# Antibody mutations against a bacterial Lrp/AsnC ligand binding domain

The target is a bacterial protein containing an Lrp/AsnC ligand binding domain.

Target sequence: MSVKAFILIDTSPGKAKEVAQKLRQVQGVSAAHTVTGPHDIIAVAEATDVSALGELVVQKIQSIMGVSRSLTSIVAD

Starting antibody Fv: VH: QVQLVQSGAEVKKPGASVKVSCKAFGYTFTSYWMHWVRQAPGQGLEWVGWIFPSSGYTNYAQKFQGRVTMTRDTSISTAYMELSRLRSDDTAVYYCARLGGRYNPFDIWGQGTMVTVSS VL: DIQMTQSPSSVSASVGDRVTIACRASESVNKELNWYQQRPGKAPQLLIYAASRLQSGVPSRFSGSGSGTDFTLTINSLQPEDFATYYCQQDLMFPYTFGGGTKLEIK

Modelled complex:
């Protein structure tokens, strides 16, 4: 059973497009879009379970140069 | 026990296609990404791409875009990689490898399939 | 693409020696670095993941260290079965890339 999440991402100033491009190259990230509103990027992530999703966020997404913060919203439906 | 078993060696002429199979044993095939990595004789390792067996979605290294197709048959827990318009520099051992665990390294590898492309 | 550079390309050592293999990334991969062992004629096998975590079943004489761009694999008390080629690999982002390999030969 897999787990899907939206990852709300804040970037360094002027880096949103570059970071979104890099995020699309991360294993488990199926989409990443620059957005309007309070965050810079919304990414879609999938992992085998909640623990693996946490490692994807902490170890890979947050390691992309230009990512300053992320919030994980796990899909409930 | 967990293992990946690949199809046998192939000899092909330039311009042909090859399809390599990778059958999974001992784990839930649809729960883990499957990657393909190749190794030219005497050379290092080169990433080709991945398939997620549950969805069938794929991602290919840019070098192989338009020439590689990765598929799977979930009823027999088997992944496939097809490479078309072969040329001599496609001669390599082709491995399937599973991403596993919390950190998703390549924790299980197939035994490799030698593909030789010669005129 | 993130380029991975290994050194040395080969090393000759005796049973019981300590061997150190270096890997350098062209840009930071944080701790997203794996080490694989490939014995002649065999598929690679995972040794170390996340820079320093030992895969289950791998002897404790193997260790990994580093973060960012510079990484090291260390083999303490080299054994005859350690004769192989070793590869580092980054898995931060696609394309996944490997070092050129370090061939370890037993004197």
């Amino acid at each position: 059973m897999s787990v899907k999440a939206f990852i709300l991402i804040d970037t360094s100033p002027g880096k949103a497009k570059e970071v979104a491009q890099k995020l699309r190259q991360v294993q488990g990230v199926s989409a990443a879009h620059t957005v309007t509103g309070p965050h810079d990027i919304i990414a879609v992530a999938e992992a085998t379970d909640v623990s693996a999703l946490g490692e994807l966020v902490v170890q890979k997404i947050q390691s992309i140069m230009g990512v300053s913060r992320s919030l994980t919203s796990i899909v409930a439906d | 026990q967990v293992q990946l078993v690949q199809s046998g060696a192939e000899v092909k002429k330039p311009g042909a296609s090859v399809k390599v199979s990778c059958k999974a044993f001992g784990y839930t095939f649809t729960s883990y990404w499957m990657h393909w990595v190749r190794q030219a004789p005497g050379q290092g390792l080169e990433w080709v791409g991945w398939i997620f067996p549950s969805s069938g979605y794929t991602n290919y290294a840019q070098k192989f875009q338009g020439r590689v197709t990765m598929t799977r048959d979930t009823s027999i827990s088997t992944a496939y990689m097809e490479l078309s318009r072969l040329r001599s520099d496609d001669t390599a051992v082709y491995y399937c490898a599973r991403l596993g665990g919390r950190y998703n390294p390549f924790d299980i590898w197939g035994q490799g399939t030698m593909v030789t492309v010669s005129s | 693409d993130i380029q991975m550079t290994q050194s040395p390309s080969s090393v000759s050592a005796s049973v019981g020696d300590r061997v150190t293999i270096a890997c350098r990334a062209s840009e930071s991969v944080n701790k997203e670095l794996n080490w694989y062992q490939q014995r002649p004629g065999k598929a690679p096998q995972l040794l170390i993941y996340a820079a320093s975590r030992l895969q289950s079943g791998v002897p404790s004489r193997f260790s990994g260290s580093g973060s960012g761009t510079d990484f090291t694999l260390t083999i303490n008390s080299l054994q005859p079965e350690d004769f192989a080629t070793y590869y580092c690999q980054q898995d931060l982002m696609f394309p996944y890339t490997f070092g050129g390999g370090t061939k370890l030969e037993i004197k």

Numbering is sequential along each chain. Antibody residues are labelled VH or VL, and unlabelled residues belong to the target.

The site spans two stretches of the target. One runs from helical K22 and Q25 into the loop holding Q27. The other runs from strand residue E46, through T48 and D49, along a helical face bearing E55, Q59, K60 and S63, to I64. Every structure and binding outcome here is computed, with none measured in an experiment.

## VH F52→Y + VH L99→F + VL N30→Q

The starting Fv is the first parent. Its VH F52 grazes E46, VH L99 rests against Q27, and VL N30 hydrogen-bonds to S63. The design scores far below the parent and has no reliable placement on the target. Each side chain grows, so crowding is plausible, but no single mutation can be blamed.

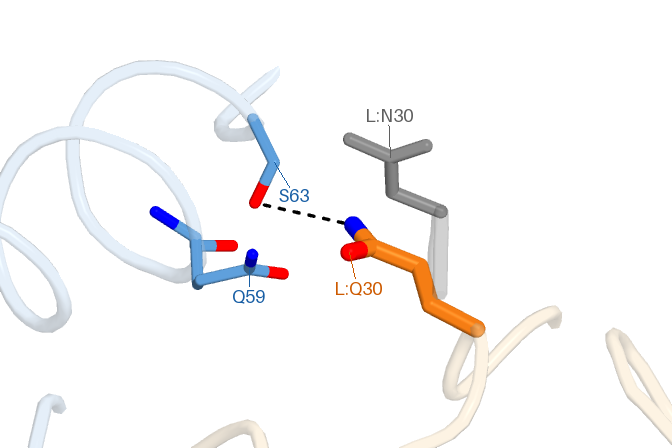
VL N30→Q near Q59 and S63, with the old side chain gray, the new one orange and target residues blue. Dashes in these pictures mark polar contacts in a single prediction; a bond that most other predictions lack is treated as absent in the text.

## VH H35→L + VH Y103→H

VH H35 in CDR-H1 hydrogen-bonds to Q27, while VH Y103 in CDR-H3 hydrogen-bonds to E55 and lies against Q59. The pair is predicted to be highly damaging, leaving the binding geometry uncertain. Leucine cannot reproduce the histidine's hydrogen bond, which may contribute.

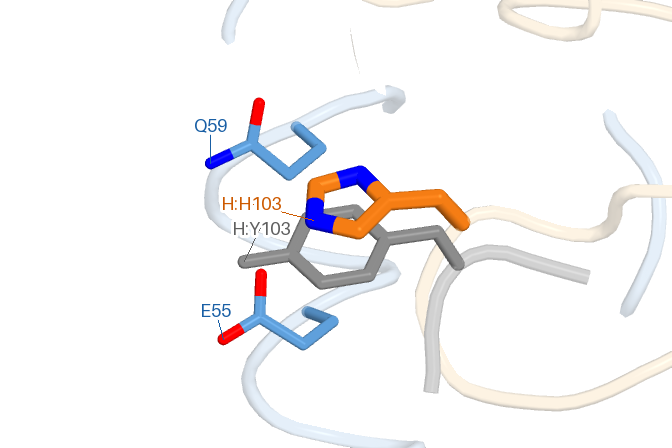
VH Y103→H overlaid on the parent's pose, beside E55 and Q59.

## VH N104→Q + VL M93→E

VH N104 has no consistent target contact, whereas VL M93 in CDR-L3 lies along K22 and Q25. This design is predicted to bind much worse, and its contacts cannot be assigned. Although glutamate could pair with lysine, the position may instead need nonpolar contact with the stems of those side chains.

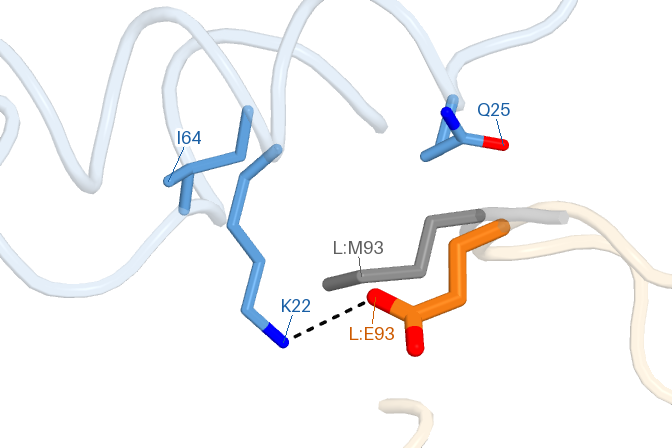
VL M93→E with K22, Q25 and I64.

## VH W33→H + VL F94→Y

VH W33 covers Q27, E46 and A47. VL F94 contacts Q25, V26 and Q27, and its backbone hydrogen-bonds to that of Q25. The modelled interaction gets much weaker, with no dependable pose. A smaller ring at VH 33 may lose surface, or the added hydroxyl at VL 94 may fit poorly.

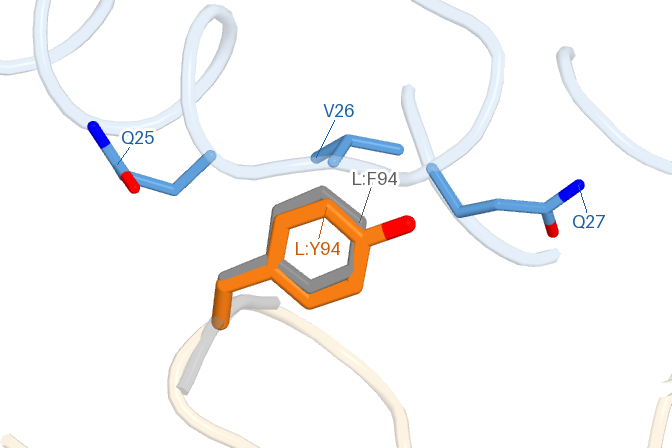
VL F94→Y beside Q25, V26 and Q27.

## VL L92→Y

VL L92 in CDR-L3 sits against K60 and I64. Tyrosine alone is enough to make the design score far below the parent. The complex is too uncertain to inspect, but a rigid aromatic ring probably needs more room than this spot offers.

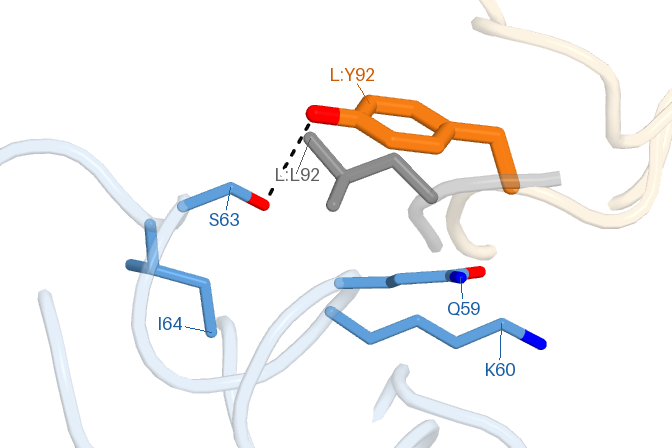
VL L92→Y among Q59, K60, S63 and I64.

## VL F94→M

Methionine replaces the ring that lies across Q25, V26 and Q27. The mutation is predicted to be tolerated, scoring about level with the parent, and is not carried forward.

VL M94 keeps the backbone bond to Q25 but gives up Q27, which VH W50 now contacts. VL E27 gains a salt bridge to K22, while VH Y103 loses its packing against E55. These shifts may offset one another, and the ring appears dispensable.

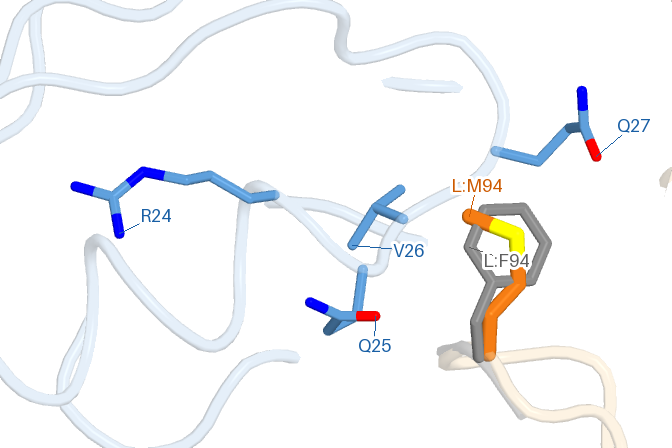
VL F94→M with R24, Q25, V26 and Q27.

## VH L99→G + VH Y103→F

These CDR-H3 mutations remove the side chain that meets Q27 and the hydroxyl available to E55. Predicted binding is essentially unchanged, so the parent stays.

VH G99 hardly reaches Q27, but VH N104 now hydrogen-bonds to it and contacts K60. VH F103 still lies against E55 and Q59 and adds a backbone hydrogen bond to K60, while VH F52 closes on E46. The new contacts plausibly compensate for the losses.

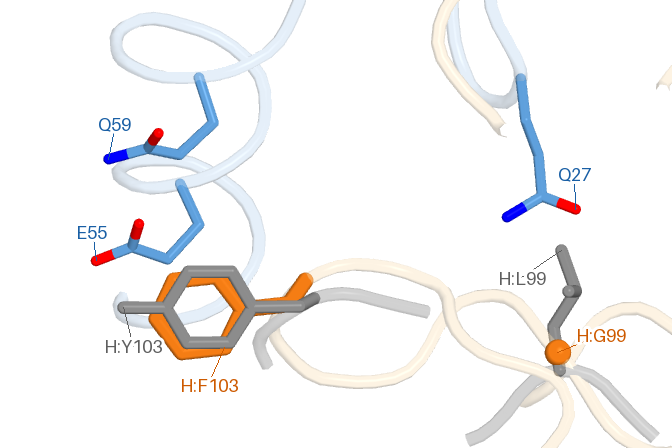
VH Y103→F + VH L99→G with Q27, E55 and Q59.

## VH F52→L + VL D91→T

VH F52 only brushes E46, while VL D91 holds K60 through a salt bridge and a backbone hydrogen bond. The design is predicted to bind worse and yields no trustworthy pose. Losing the charge opposite K60 is a likely cause, though VH L52 may also matter.

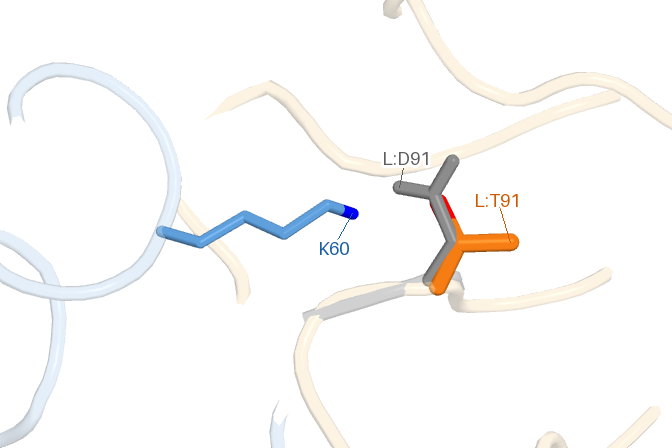
VL D91→T beside K60.

## VH L99→V + VL F94→V

Both original side chains touch Q27, and VL F94 also covers Q25 and V26. With two valines the design scores above the parent and replaces it.

VH V99 has little contact with Q27, and VL V94 retains only Q25, including the backbone bond. VH W50 meets Q27, and VL E27 pairs with K22. Smaller residues may let the Fv settle better, but both new contacts also appear with VL F94→M, so they do not fully explain the gain.

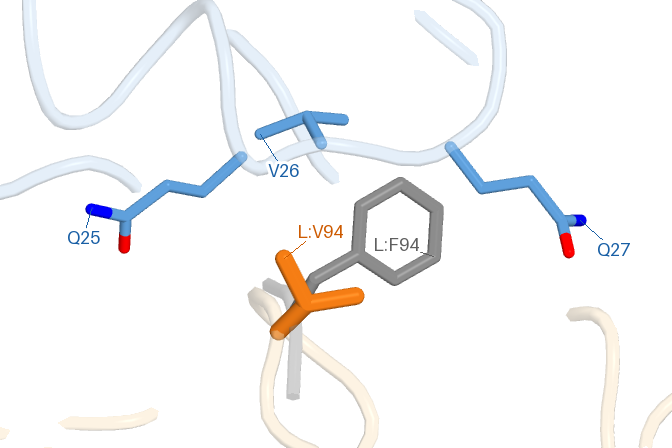
VL F94→V next to Q25, V26 and Q27.

## VH V99→G + VL M93→N

In the new parent, VH V99 skims Q27 and VL M93 contacts K22, Q25 and I64. The modelled interaction becomes far weaker, and the pose is unresolved. Glycine at VH 99 is tolerated in an earlier combination, so suspicion falls on the short, polar asparagine.

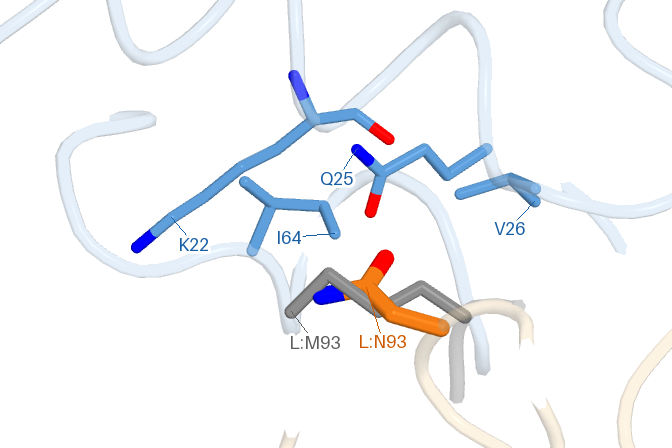
VL M93→N overlaid on the parent's pose, with K22, Q25, V26 and I64.

## VH S31→I + VL N30→R + VL V94→Y

VH S31 lightly touches T48, VL N30 hydrogen-bonds to S63, and VL V94 holds Q25. Together the mutations are predicted to be severely damaging, with no clear binding arrangement. Tyrosine at VL 94 and a longer residue at VL 30 each accompany a large drop again, though neither is tested alone.

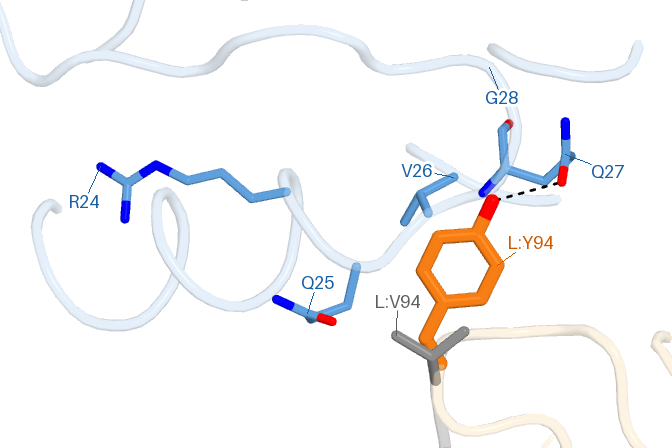
VL V94→Y along the target's R24 to G28.

## VH V99→I + VH Y103→K + VL L92→P

VH V99 sits at the edge of Q27, VH Y103 leans on Q59, and VL L92 meets K60 and I64. The design scores far below the parent and cannot be placed reliably. Among several possible causes, proline may distort CDR-L3, whose backbone bonds to both K60 and Q25.

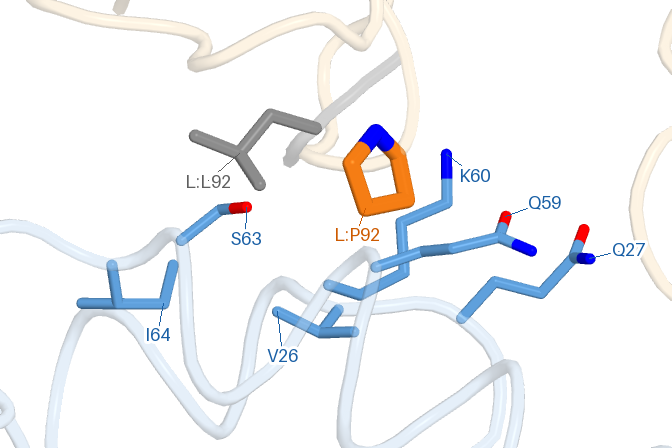
VL L92→P overlaid on the parent's pose, with nearby residues including K60 and I64.

## VL D91→E + VL L92→D

VL D91 forms a salt bridge with K60, and VL L92 gives K60 and I64 nonpolar cover. Predicted binding is much worse, and no convincing complex emerges. More negative charge near a lysine need not help: glutamate may misalign the bridge, and aspartate is costly to bury beside I64.

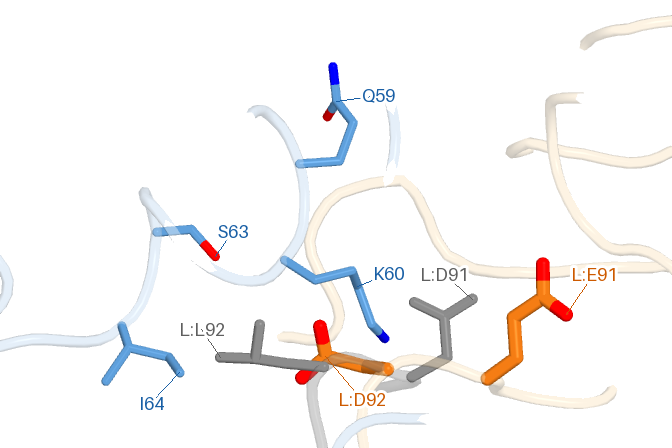
VL L92→D + VL D91→E with Q59, K60, S63 and I64.

## VL M93→L

The methionine lies against K22, Q25 and I64. Leucine is predicted to be advantageous, and this design becomes the parent. VL L93 touches the same residues, while VL L92 loses I64, so the contacts do not explain the gain. A less flexible side chain of similar size may be cheaper to fix in place.

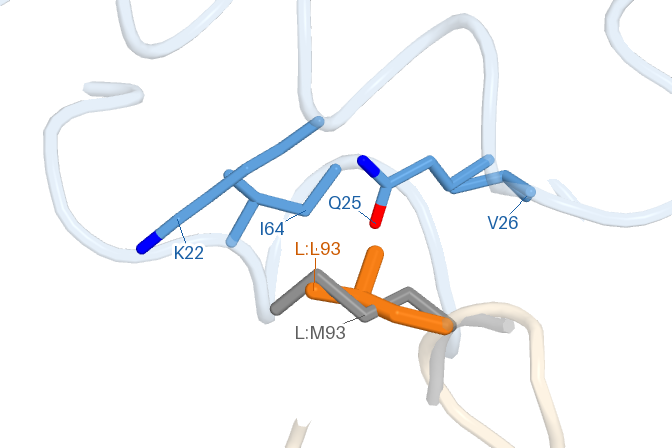
VL M93→L among K22, Q25, V26 and I64.

## VH Y57→R + VH G101→K

VH Y57 in CDR-H2 just reaches the target's S30, and VH G101 in CDR-H3 has no stable partner. The modelled interaction gets stronger, and both mutations are kept.

VH R57 rests on S30 and forms a salt bridge with E46, while VH K101 brushes T48, D49 and A52. Positive charge probably suits this acidic part of the site, although the two contributions cannot be separated.

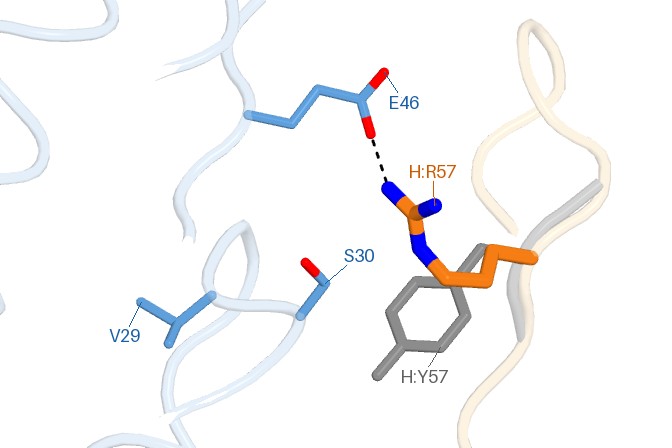
VH Y57→R with the target's V29, S30 and E46.

## VH S31→H + VH W33→Y + VH R102→Y

VH S31 grazes T48, VH W33 now covers Q27 and G28, and VH R102 forms a salt bridge with E55. This design is predicted to bind better and takes over as parent.

VH H31 remains peripheral, VH Y33 keeps Q27, and VH F52 loses its packing against E46. VH Y102 lies across S51, A52 and E55, hydrogen-bonds to D49 and makes a backbone hydrogen bond to Q59. That broader contact may outweigh the lost salt bridge, but the gain belongs to the three mutations together.

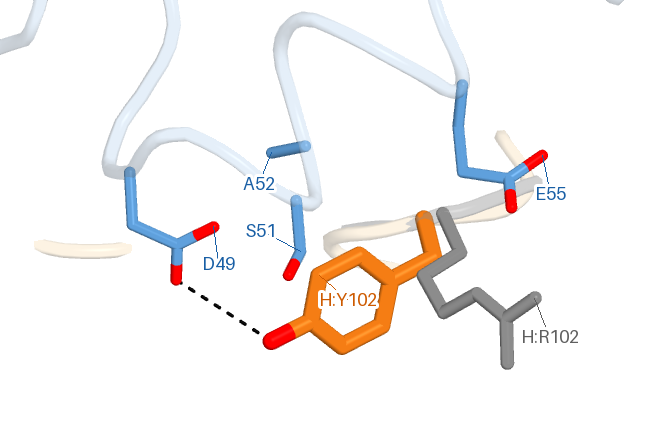
VH R102→Y with D49, S51, A52 and E55.

## VL L93→W

VL L93 fits against K22, Q25 and I64. With tryptophan, the design scores far below the parent.

VL W93 keeps K22 and I64 but loses Q25. Packing also disappears between VH F52 and T48, VH N104 and K60, and VL E32 and Q59. VH H31 gains a backbone hydrogen bond and packing with T48, and VH Y33 bonds to the backbone of E46. The bulky ring seems to shift the whole interface unfavorably.

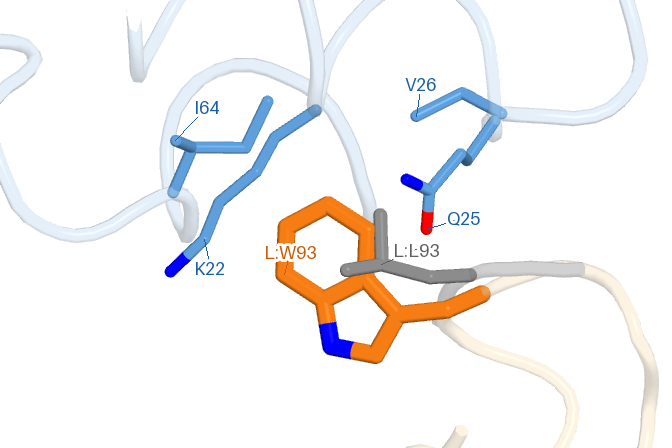
VL L93→W beside K22, Q25, V26 and I64.

## The resulting design

The best design carries VH S31→H + VH W33→Y + VH Y57→R + VH L99→V + VH G101→K + VH R102→Y + VL M93→L + VL F94→V. It is predicted to bind far better than the start, with a confidently modelled interface.

Final sequence: VH: QVQLVQSGAEVKKPGASVKVSCKAFGYTFTHYYMHWVRQAPGQGLEWVGWIFPSSGRTNYAQKFQGRVTMTRDTSISTAYMELSRLRSDDTAVYYCARVGKYYNPFDIWGQGTMVTVSS VL: DIQMTQSPSSVSASVGDRVTIACRASESVNKELNWYQQRPGKAPQLLIYAASRLQSGVPSRFSGSGSGTDFTLTINSLQPEDFATYYCQQDLLVPYTFGGGTKLEIK

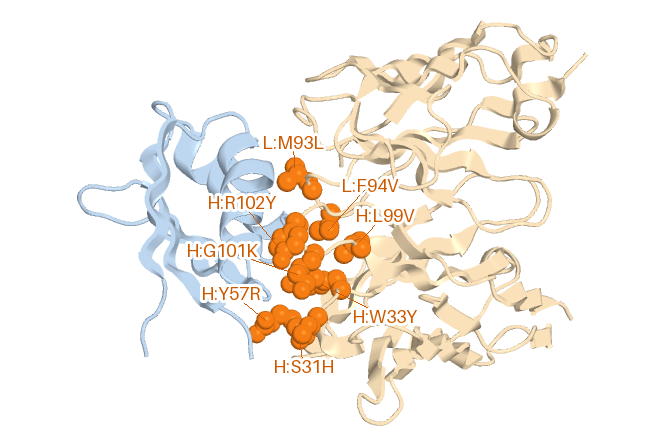
The final complex, with the target pale blue, the antibody pale orange and side chains that differ from the start as orange spheres.

## What the predictions favor

On VL, the predictions favor acidic VL E32 and VL D91 around K60, VL E27 opposite K22, and VL N30 bonded to S63. CDR-L3 does best with modest aliphatic side chains: leucine at VL 92 and VL 93, and valine at VL 94 with its backbone bond to Q25.

On VH, they favor surrounding Q27 with aromatic VH Y33 and VH W50 and a hydrogen bond from VH H35. Basic VH R57 and VH K101 suit the stretch from E46 to D49, while aromatic VH Y102 and VH Y103 cover the following helix. These preferences come from combined mutations and modelled contacts.

The clearest things to avoid are tyrosine at VL 92 and tryptophan at VL 93, each predicted to be very damaging alone. With less certainty, the predictions also disfavor polar residues at those positions, proline at VL 92, tyrosine at VL 94, and replacing VL N30, VL D91 or VH H35.